Biochemist: Which surface of the Escherichia coli transposon Tn10 TetD protein does this nanobody cover? Here are the sequences, each numbered sequentially rather than by an antibody scheme.

Target: MYIEQHSRYQNKANNIQLEYDDRQFHTTVIKDVLLWIEHNLDQSLLLDDVANKAGYTKWYFQRLFKKVTGVTLASYIRARRLTKAAVELRLTKKTILEIALKYQFDSQQSFTRRFKYIFKVTPSYYRRNKLWELEAMH

Starting binder: EVQLVESGGGVVQPGRSLRLSCAASGFTIELAYMHWVRQAPGKGLEWIGNIAIDGSTNYNPSLKSLVTISRDDSTNTLYLQMNSLRAEDTAIYYCARSFDGSGYDIRFFDSWGKGTLVTVSS

The two are predicted to dock like this:
Amino acid sequence: MYIEQHSRYQNKANNIQLEYDDRQFHTTVIKDVLLWIEHNLDQSLLLDDVANKAGYTKWYFQRLFKKVTGVTLASYIRARRLTKAAVELRLTKKTILEIALKYQFDSQQSFTRRFKYIFKVTPSYYRRNKLWELEAMH
Amino acid sequence: EVQLVESGGGVVQPGRSLRLSCAASGFTIELAYMHWVRQAPGKGLEWIGNIAIDGSTNYNPSLKSLVTISRDDSTNTLYLQMNSLRAEDTAIYYCARSFDGSGYDIRFFDSWGKGTLVTVSS
Repeated sequence: MYIEQHSRYQNKANNIQLEYDDRQFHTTVIKDVLLWIEHNLDQSLLLDDVANKAGYTKWYFQRLFKKVTGVTLASYIRARRLTKAAVELRLTKKTILEIALKYQFDSQQSFTRRFKYIFKVTPSYYRRNKLWELEAMH
Repeated sequence: EVQLVESGGGVVQPGRSLRLSCAASGFTIELAYMHWVRQAPGKGLEWIGNIAIDGSTNYNPSLKSLVTISRDDSTNTLYLQMNSLRAEDTAIYYCARSFDGSGYDIRFFDSWGKGTLVTVSS
């Protein structure tokens, strides 16, 4: 009773645990990559460099990243850079040009176009108007 | 395709509890900050709280004692438990995703559900 029946239960549980562990491994790797990206948003972030940091080929990494995040790496980095820029607009007195160049935009004009496309307001307007932060904080 | 679908809303009497669900698809919920936001009739959006990637929770201080946010990674589902409901809790409740752990600014939320209506009425 105990040895053979116990082995069958343990084999099934081990297979489920191994499958769960594989999924958690990929999730953990992507989580570490997201943290690394977050600390490097003011640096060049090429696909080759990010994939190599994760220990994957470019093609496999692109597929894995999109599968678990739902977005491409490029879209993720761009969105994170714009979000960090938006935070700095509100928390610092840096010029819009300084912020744009910090986050790897070629010019203030390029930054303003992309910012407005995503946030529906200009960076200058965003800096002055805190309506959403007041509502979210309350 | 990333999708968030809220459920569990409806009409509930004051003093009761209610649990809302948000089913996520197209991404792994554990890899994002997941938020609950509500909008009462005639009011702006109010952030309720989030659950971070590491599982920690942050709440709007005015609501902290009344709500609990949790998630089930195996079913890819976010939850909002609300207790001691009051008429002012009548609102459309939304779940949303972000990758920014520092912001309450909902303009940073890249995906939103369509919302579920909660009406607290005797």

Structural biologist: CDR1 lies against the helices bearing target K31 and V68, while CDR3 stretches from target T69 past Y76, R80 and F119 to the loop around W132. All structures and binding outcomes here are computed, not measured.

Biochemist: Does the first step, F27I+E30P in the binder, compromise recognition of the target?

Structural biologist: Yes, predicted recognition is compromised, so the starting design remains the baseline, our best so far. In its CDR1, F27 rests on target T69 and E30 forms a salt bridge with target K31. The variant cannot be placed reliably. Losing the ring, losing the charge or constraining the loop with proline could each be responsible.

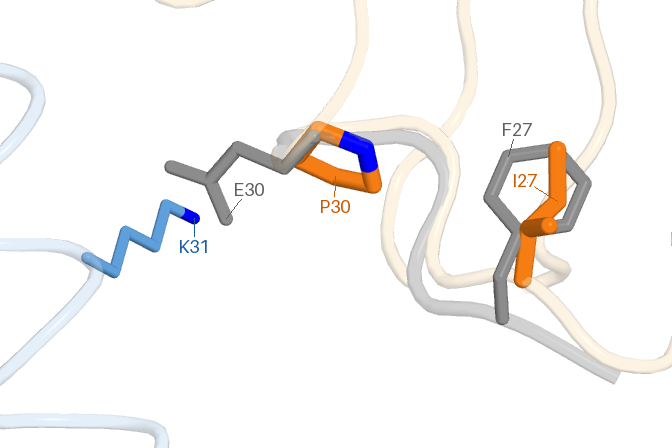
F27I+E30P near target K31, with the old binder laid onto the new pose, old side chains gray, new ones orange and target residues blue. Here and below, any dashes link polar atoms that lie close in one sampled model; the text goes by what most predictions agree on, which may be fewer bonds.

Biochemist: Would F99W be a gain or a loss for binding?

Structural biologist: A large predicted gain, and it enters the baseline. In CDR3, F99 lies against target Y76; tryptophan keeps that contact and also reaches target T69. The broader ring probably fills the space between them better, although binder I53 loses its contact with target K31.

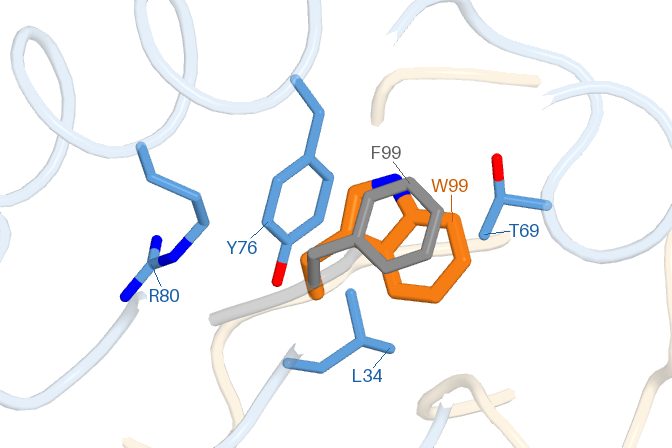
F99W with target L34, T69, Y76 and R80.

Biochemist: Does the W99Q variant bind less or more avidly than the baseline?

Structural biologist: Far less avidly, by prediction, so W99 stays. No dependable pose emerges. Glutamine is flexible and polar, and presumably cannot replace the flat surface that tryptophan offers target T69 and Y76.

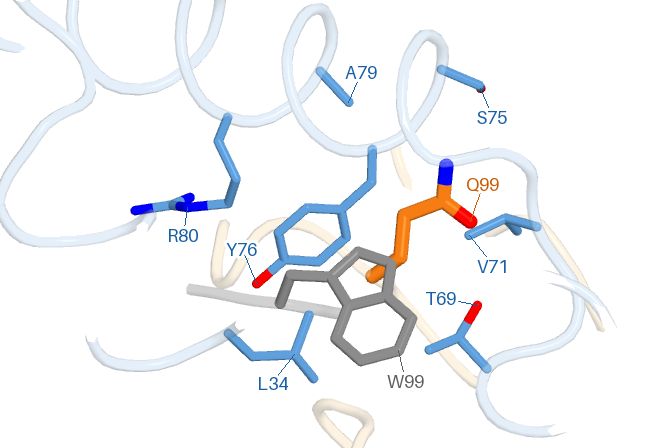
W99Q among target residues including L34, T69 and Y76.

Biochemist: Does D105V compromise recognition?

Structural biologist: Yes, modelled recognition suffers, and we keep D105. This CDR3 aspartate hydrogen-bonds to target Y126, whereas valine only grazes target E133. The binder shifts, gaining contacts with target T27 and M137, but its D100 and F108 leave target T83 and its R107 leaves target F119. The hydrogen bond may therefore help hold the loop in register.

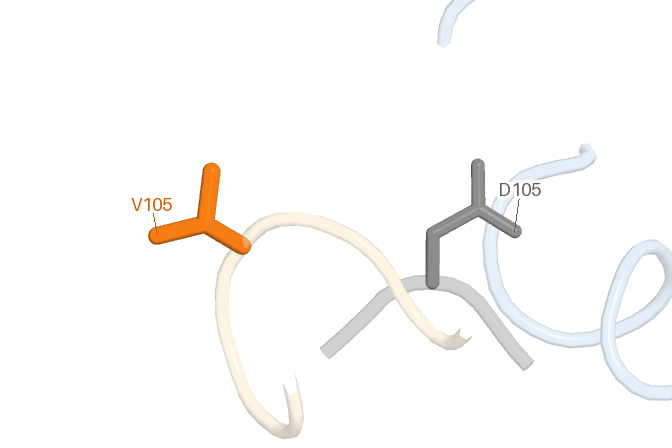
D105V, with the old binder laid onto the new pose.

Biochemist: Would G26T be a gain or a loss?

Structural biologist: A large predicted loss, leaving the baseline unchanged. G26 in CDR1 makes a backbone-to-backbone hydrogen bond with target G70, and the threonine variant has no trustworthy placement. A side chain that branches so near the backbone might disturb the local conformation.

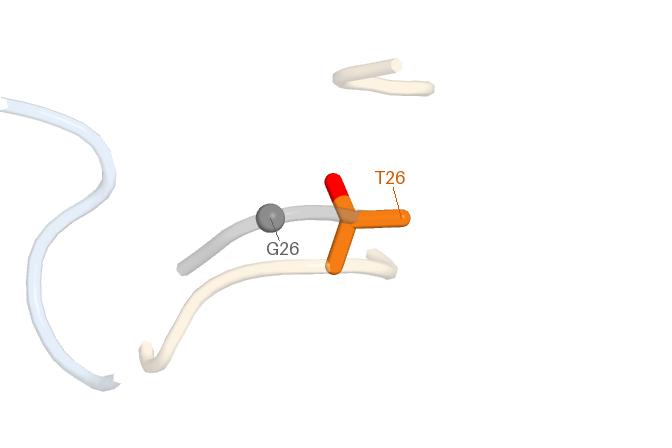
G26T in the binder's CDR1.

Biochemist: Does R97L bind less or more avidly than the baseline?

Structural biologist: Far less avidly in the prediction, so R97 is retained. From the base of CDR3, arginine donates a hydrogen bond to the backbone of target T69. Leucine is shorter and its side chain has no donor, which may explain why the complex becomes uncertain.

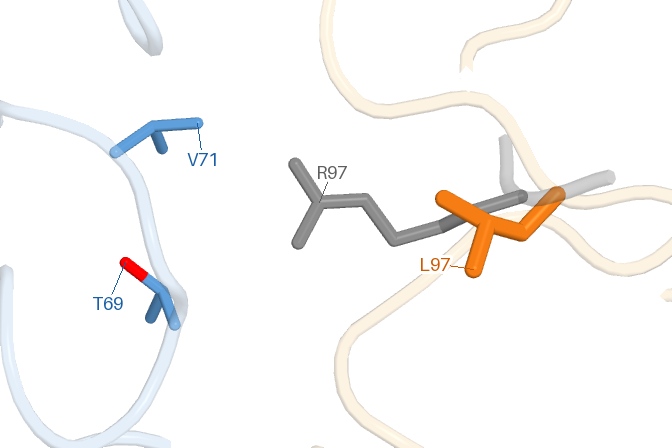
R97L beside target T69 and V71.

Biochemist: Does Y104H compromise recognition?

Structural biologist: No, predicted recognition improves, and H104 joins W99 in the baseline. The CDR3 tyrosine only brushes target L134, while histidine settles against target M137. The smaller ring may fit more easily along this nonpolar stretch near the target's C-terminus.

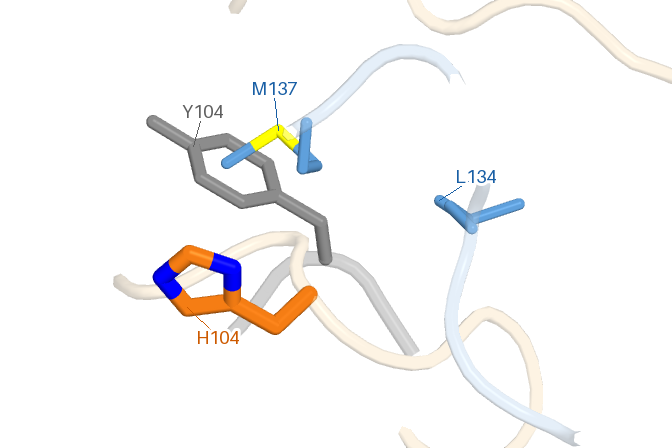
Y104H with target L134 and M137.

Biochemist: Would F27V+I106V be a gain or a loss?

Structural biologist: A large computed loss, and neither substitution is kept. In the baseline, binder F27 contacts target T69, while I106 in CDR3 has no consistent partner. Both side chains shrink, and the variant finds no convincing pose. I suspect the missing ring, but this step cannot separate the two effects.

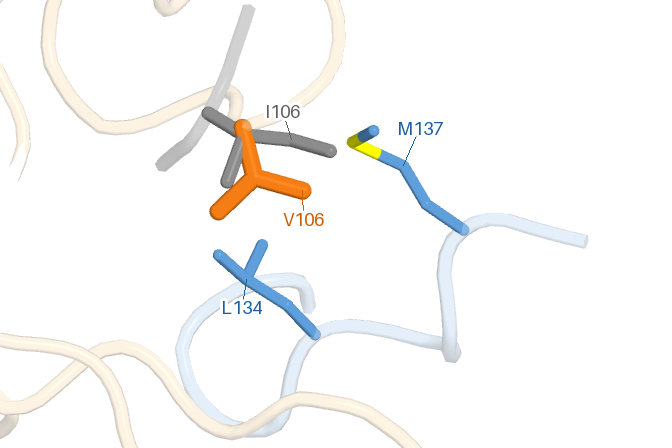
The I106V substitution of this pair, near target L134 and M137.

Biochemist: With F27Q alone, does the nanobody bind less or more avidly?

Structural biologist: It is expected to bind far less avidly, so F27 stays. A polar amide replaces the ring that meets target T69, and the binder's placement becomes unreliable. Together with the isoleucine and valine variants, this suggests that the aromatic ring matters, perhaps also for shaping CDR1, though only glutamine isolates the position.

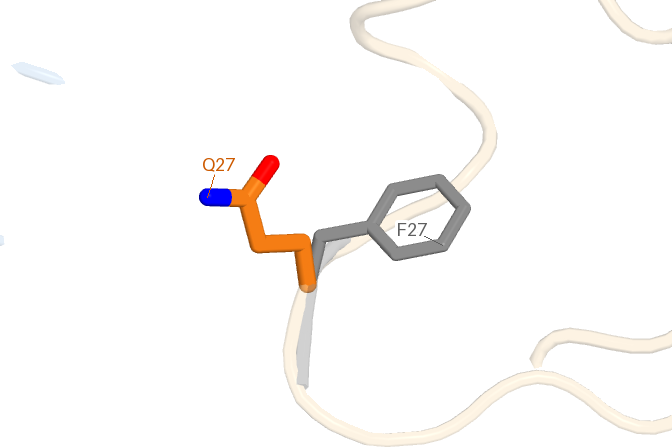
F27Q, with the old binder laid onto the new pose.

Biochemist: Does T28Y compromise recognition?

Structural biologist: No, modelled recognition improves, and Y28 is carried forward. This CDR1 position keeps its backbone hydrogen bond with target V68, and the ring adds packing against target R23 and V68. Binder E30 trades its salt bridge with target K31 for a hydrogen bond to target T27, and framework N76 gains one to target R23. The benefit plausibly comes from covering more of the helical surface.

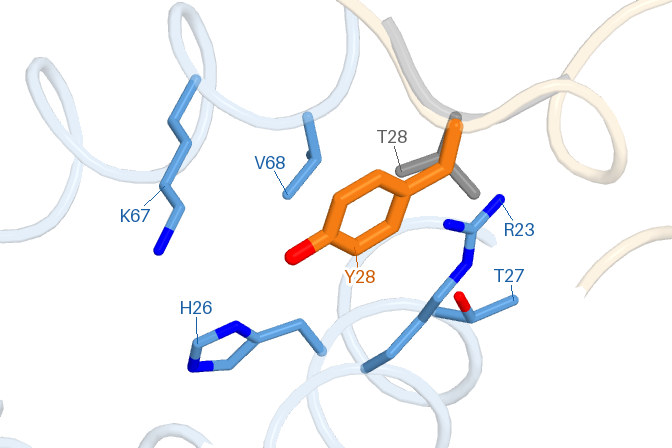
T28Y with target R23, H26, T27, K67 and V68.

Biochemist: Would Y28D be a gain or a loss?

Structural biologist: A large predicted loss, so the baseline keeps tyrosine. Aspartate might seem a natural partner for target R23, yet no reliable complex results. The ring's packing against target R23 and V68 seems more useful than a short, charged group that is costly to remove from water.

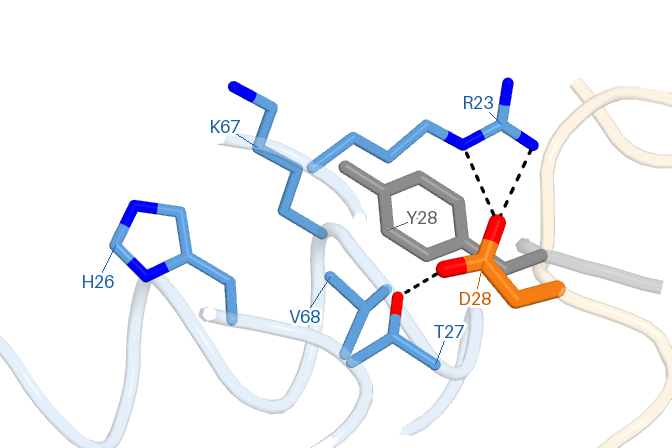
Y28D with target R23, H26, T27, K67 and V68.

Biochemist: Does G26Y+R107H bind less or more avidly than the baseline?

Structural biologist: Slightly more avidly, by prediction, and both substitutions enter the baseline. Like the glycine at this stage, binder Y26 only skims target K66, K67, T69 and G70, so glycine is not essential there. In CDR3, R107 touches target F119, Y126 and W132 and hydrogen-bonds to the W132 backbone, but sits near the positive charge of target R90. Histidine keeps just the packing on F119 and W132.

Elsewhere, binder W47 meets target L134, binder I53 regains target K31, and binder H104 forms a backbone hydrogen bond with target L134. Reduced charge repulsion may help, but neither substitution can be credited alone.

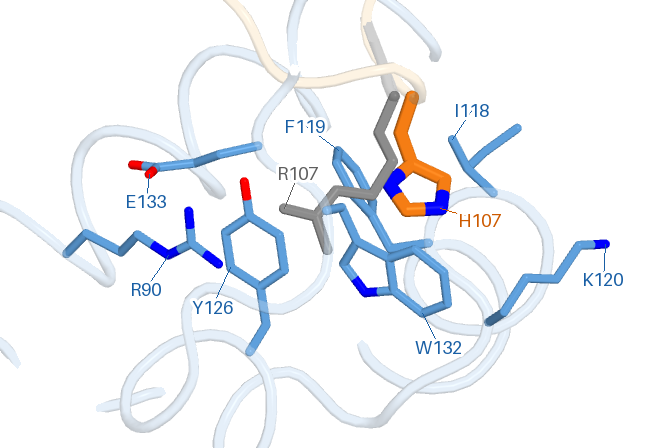
The R107H substitution of this pair, with target residues including R90, F119, Y126 and W132.

Biochemist: Does H104W+H107S compromise recognition?

Structural biologist: No, predicted recognition is essentially unaffected, and the baseline keeps both histidines. Binder W104 preserves the backbone bond to target L134 and adds packing on target A136 and M137. Binder S107 still touches target F119 but gives up W132. Meanwhile, binder D105 gains a salt bridge with target R90, and binder I106 loses its packing on target L134. These changes may simply cancel.

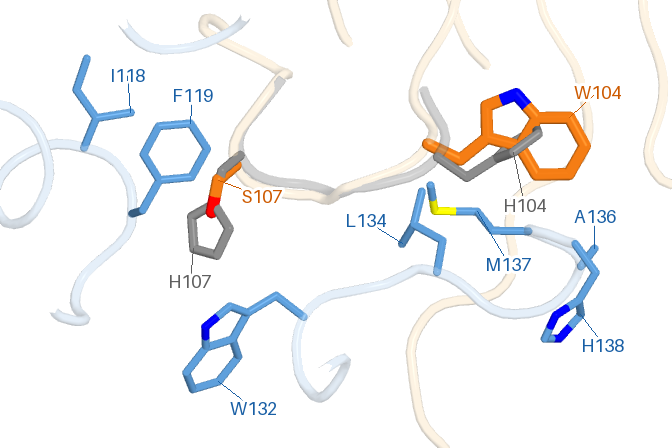
H104W+H107S with target residues including F119, W132, L134, A136 and M137.

Biochemist: Would E30W be a gain or a loss?

Structural biologist: A large predicted loss, so E30 remains. In this baseline, the glutamate forms a salt bridge with target R23 and a hydrogen bond with target T27. Tryptophan removes the charge and adds bulk, probably a poor match for that polar patch, and its pose is unresolved.

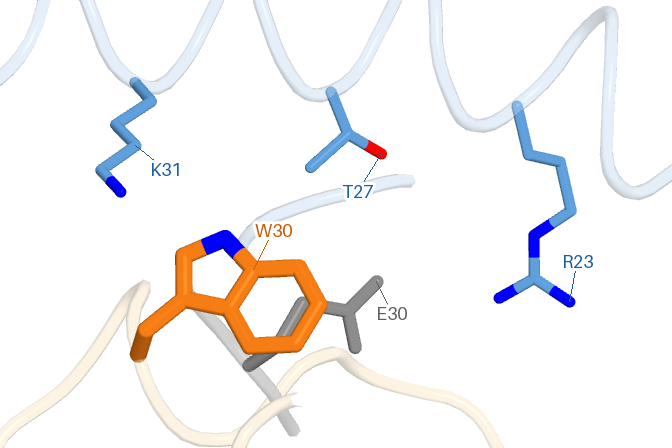
E30W near target R23, T27 and K31.

Biochemist: Which design comes out best overall?

Structural biologist: The one carrying G26Y+T28Y+F99W+Y104H+R107H. Its predicted binding is far better than that of the starting design, and its interface is modelled with confidence.

Final binder: EVQLVESGGGVVQPGRSLRLSCAASYFYIELAYMHWVRQAPGKGLEWIGNIAIDGSTNYNPSLKSLVTISRDDSTNTLYLQMNSLRAEDTAIYYCARSWDGSGHDIHFFDSWGKGTLVTVSS

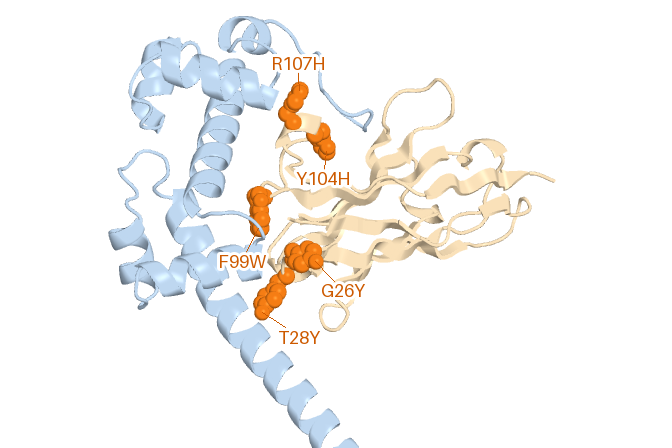
The whole final complex, with the target pale blue, the binder pale orange and side chains that differ from the start as orange spheres.

Biochemist: What does this target want from a binder?

Structural biologist: The predictions favor aromatic rings against its helices: binder W99 on target L34, T69 and Y76, binder Y28 on target R23 and V68, and binder F27 on target T69. They also favor keeping polar partners: binder E30 for target R23 and T27, binder R97 for the backbone of target T69, and binder D105 for target Y126. Binder L31, D100 and F108 make further contacts, but no substitution tests them.

Near the target's C-terminal loop, histidine is preferred to tyrosine at binder position 104, and positions 104 and 107 tolerate some joint variation. Avoiding positive charge beside target R90 is plausible, though less certain. The predictions argue against threonine at binder position 26, against exchanging the rings at 27, 28 and 99 for smaller polar groups, and against hydrophobic replacements at 30, 97 and 105.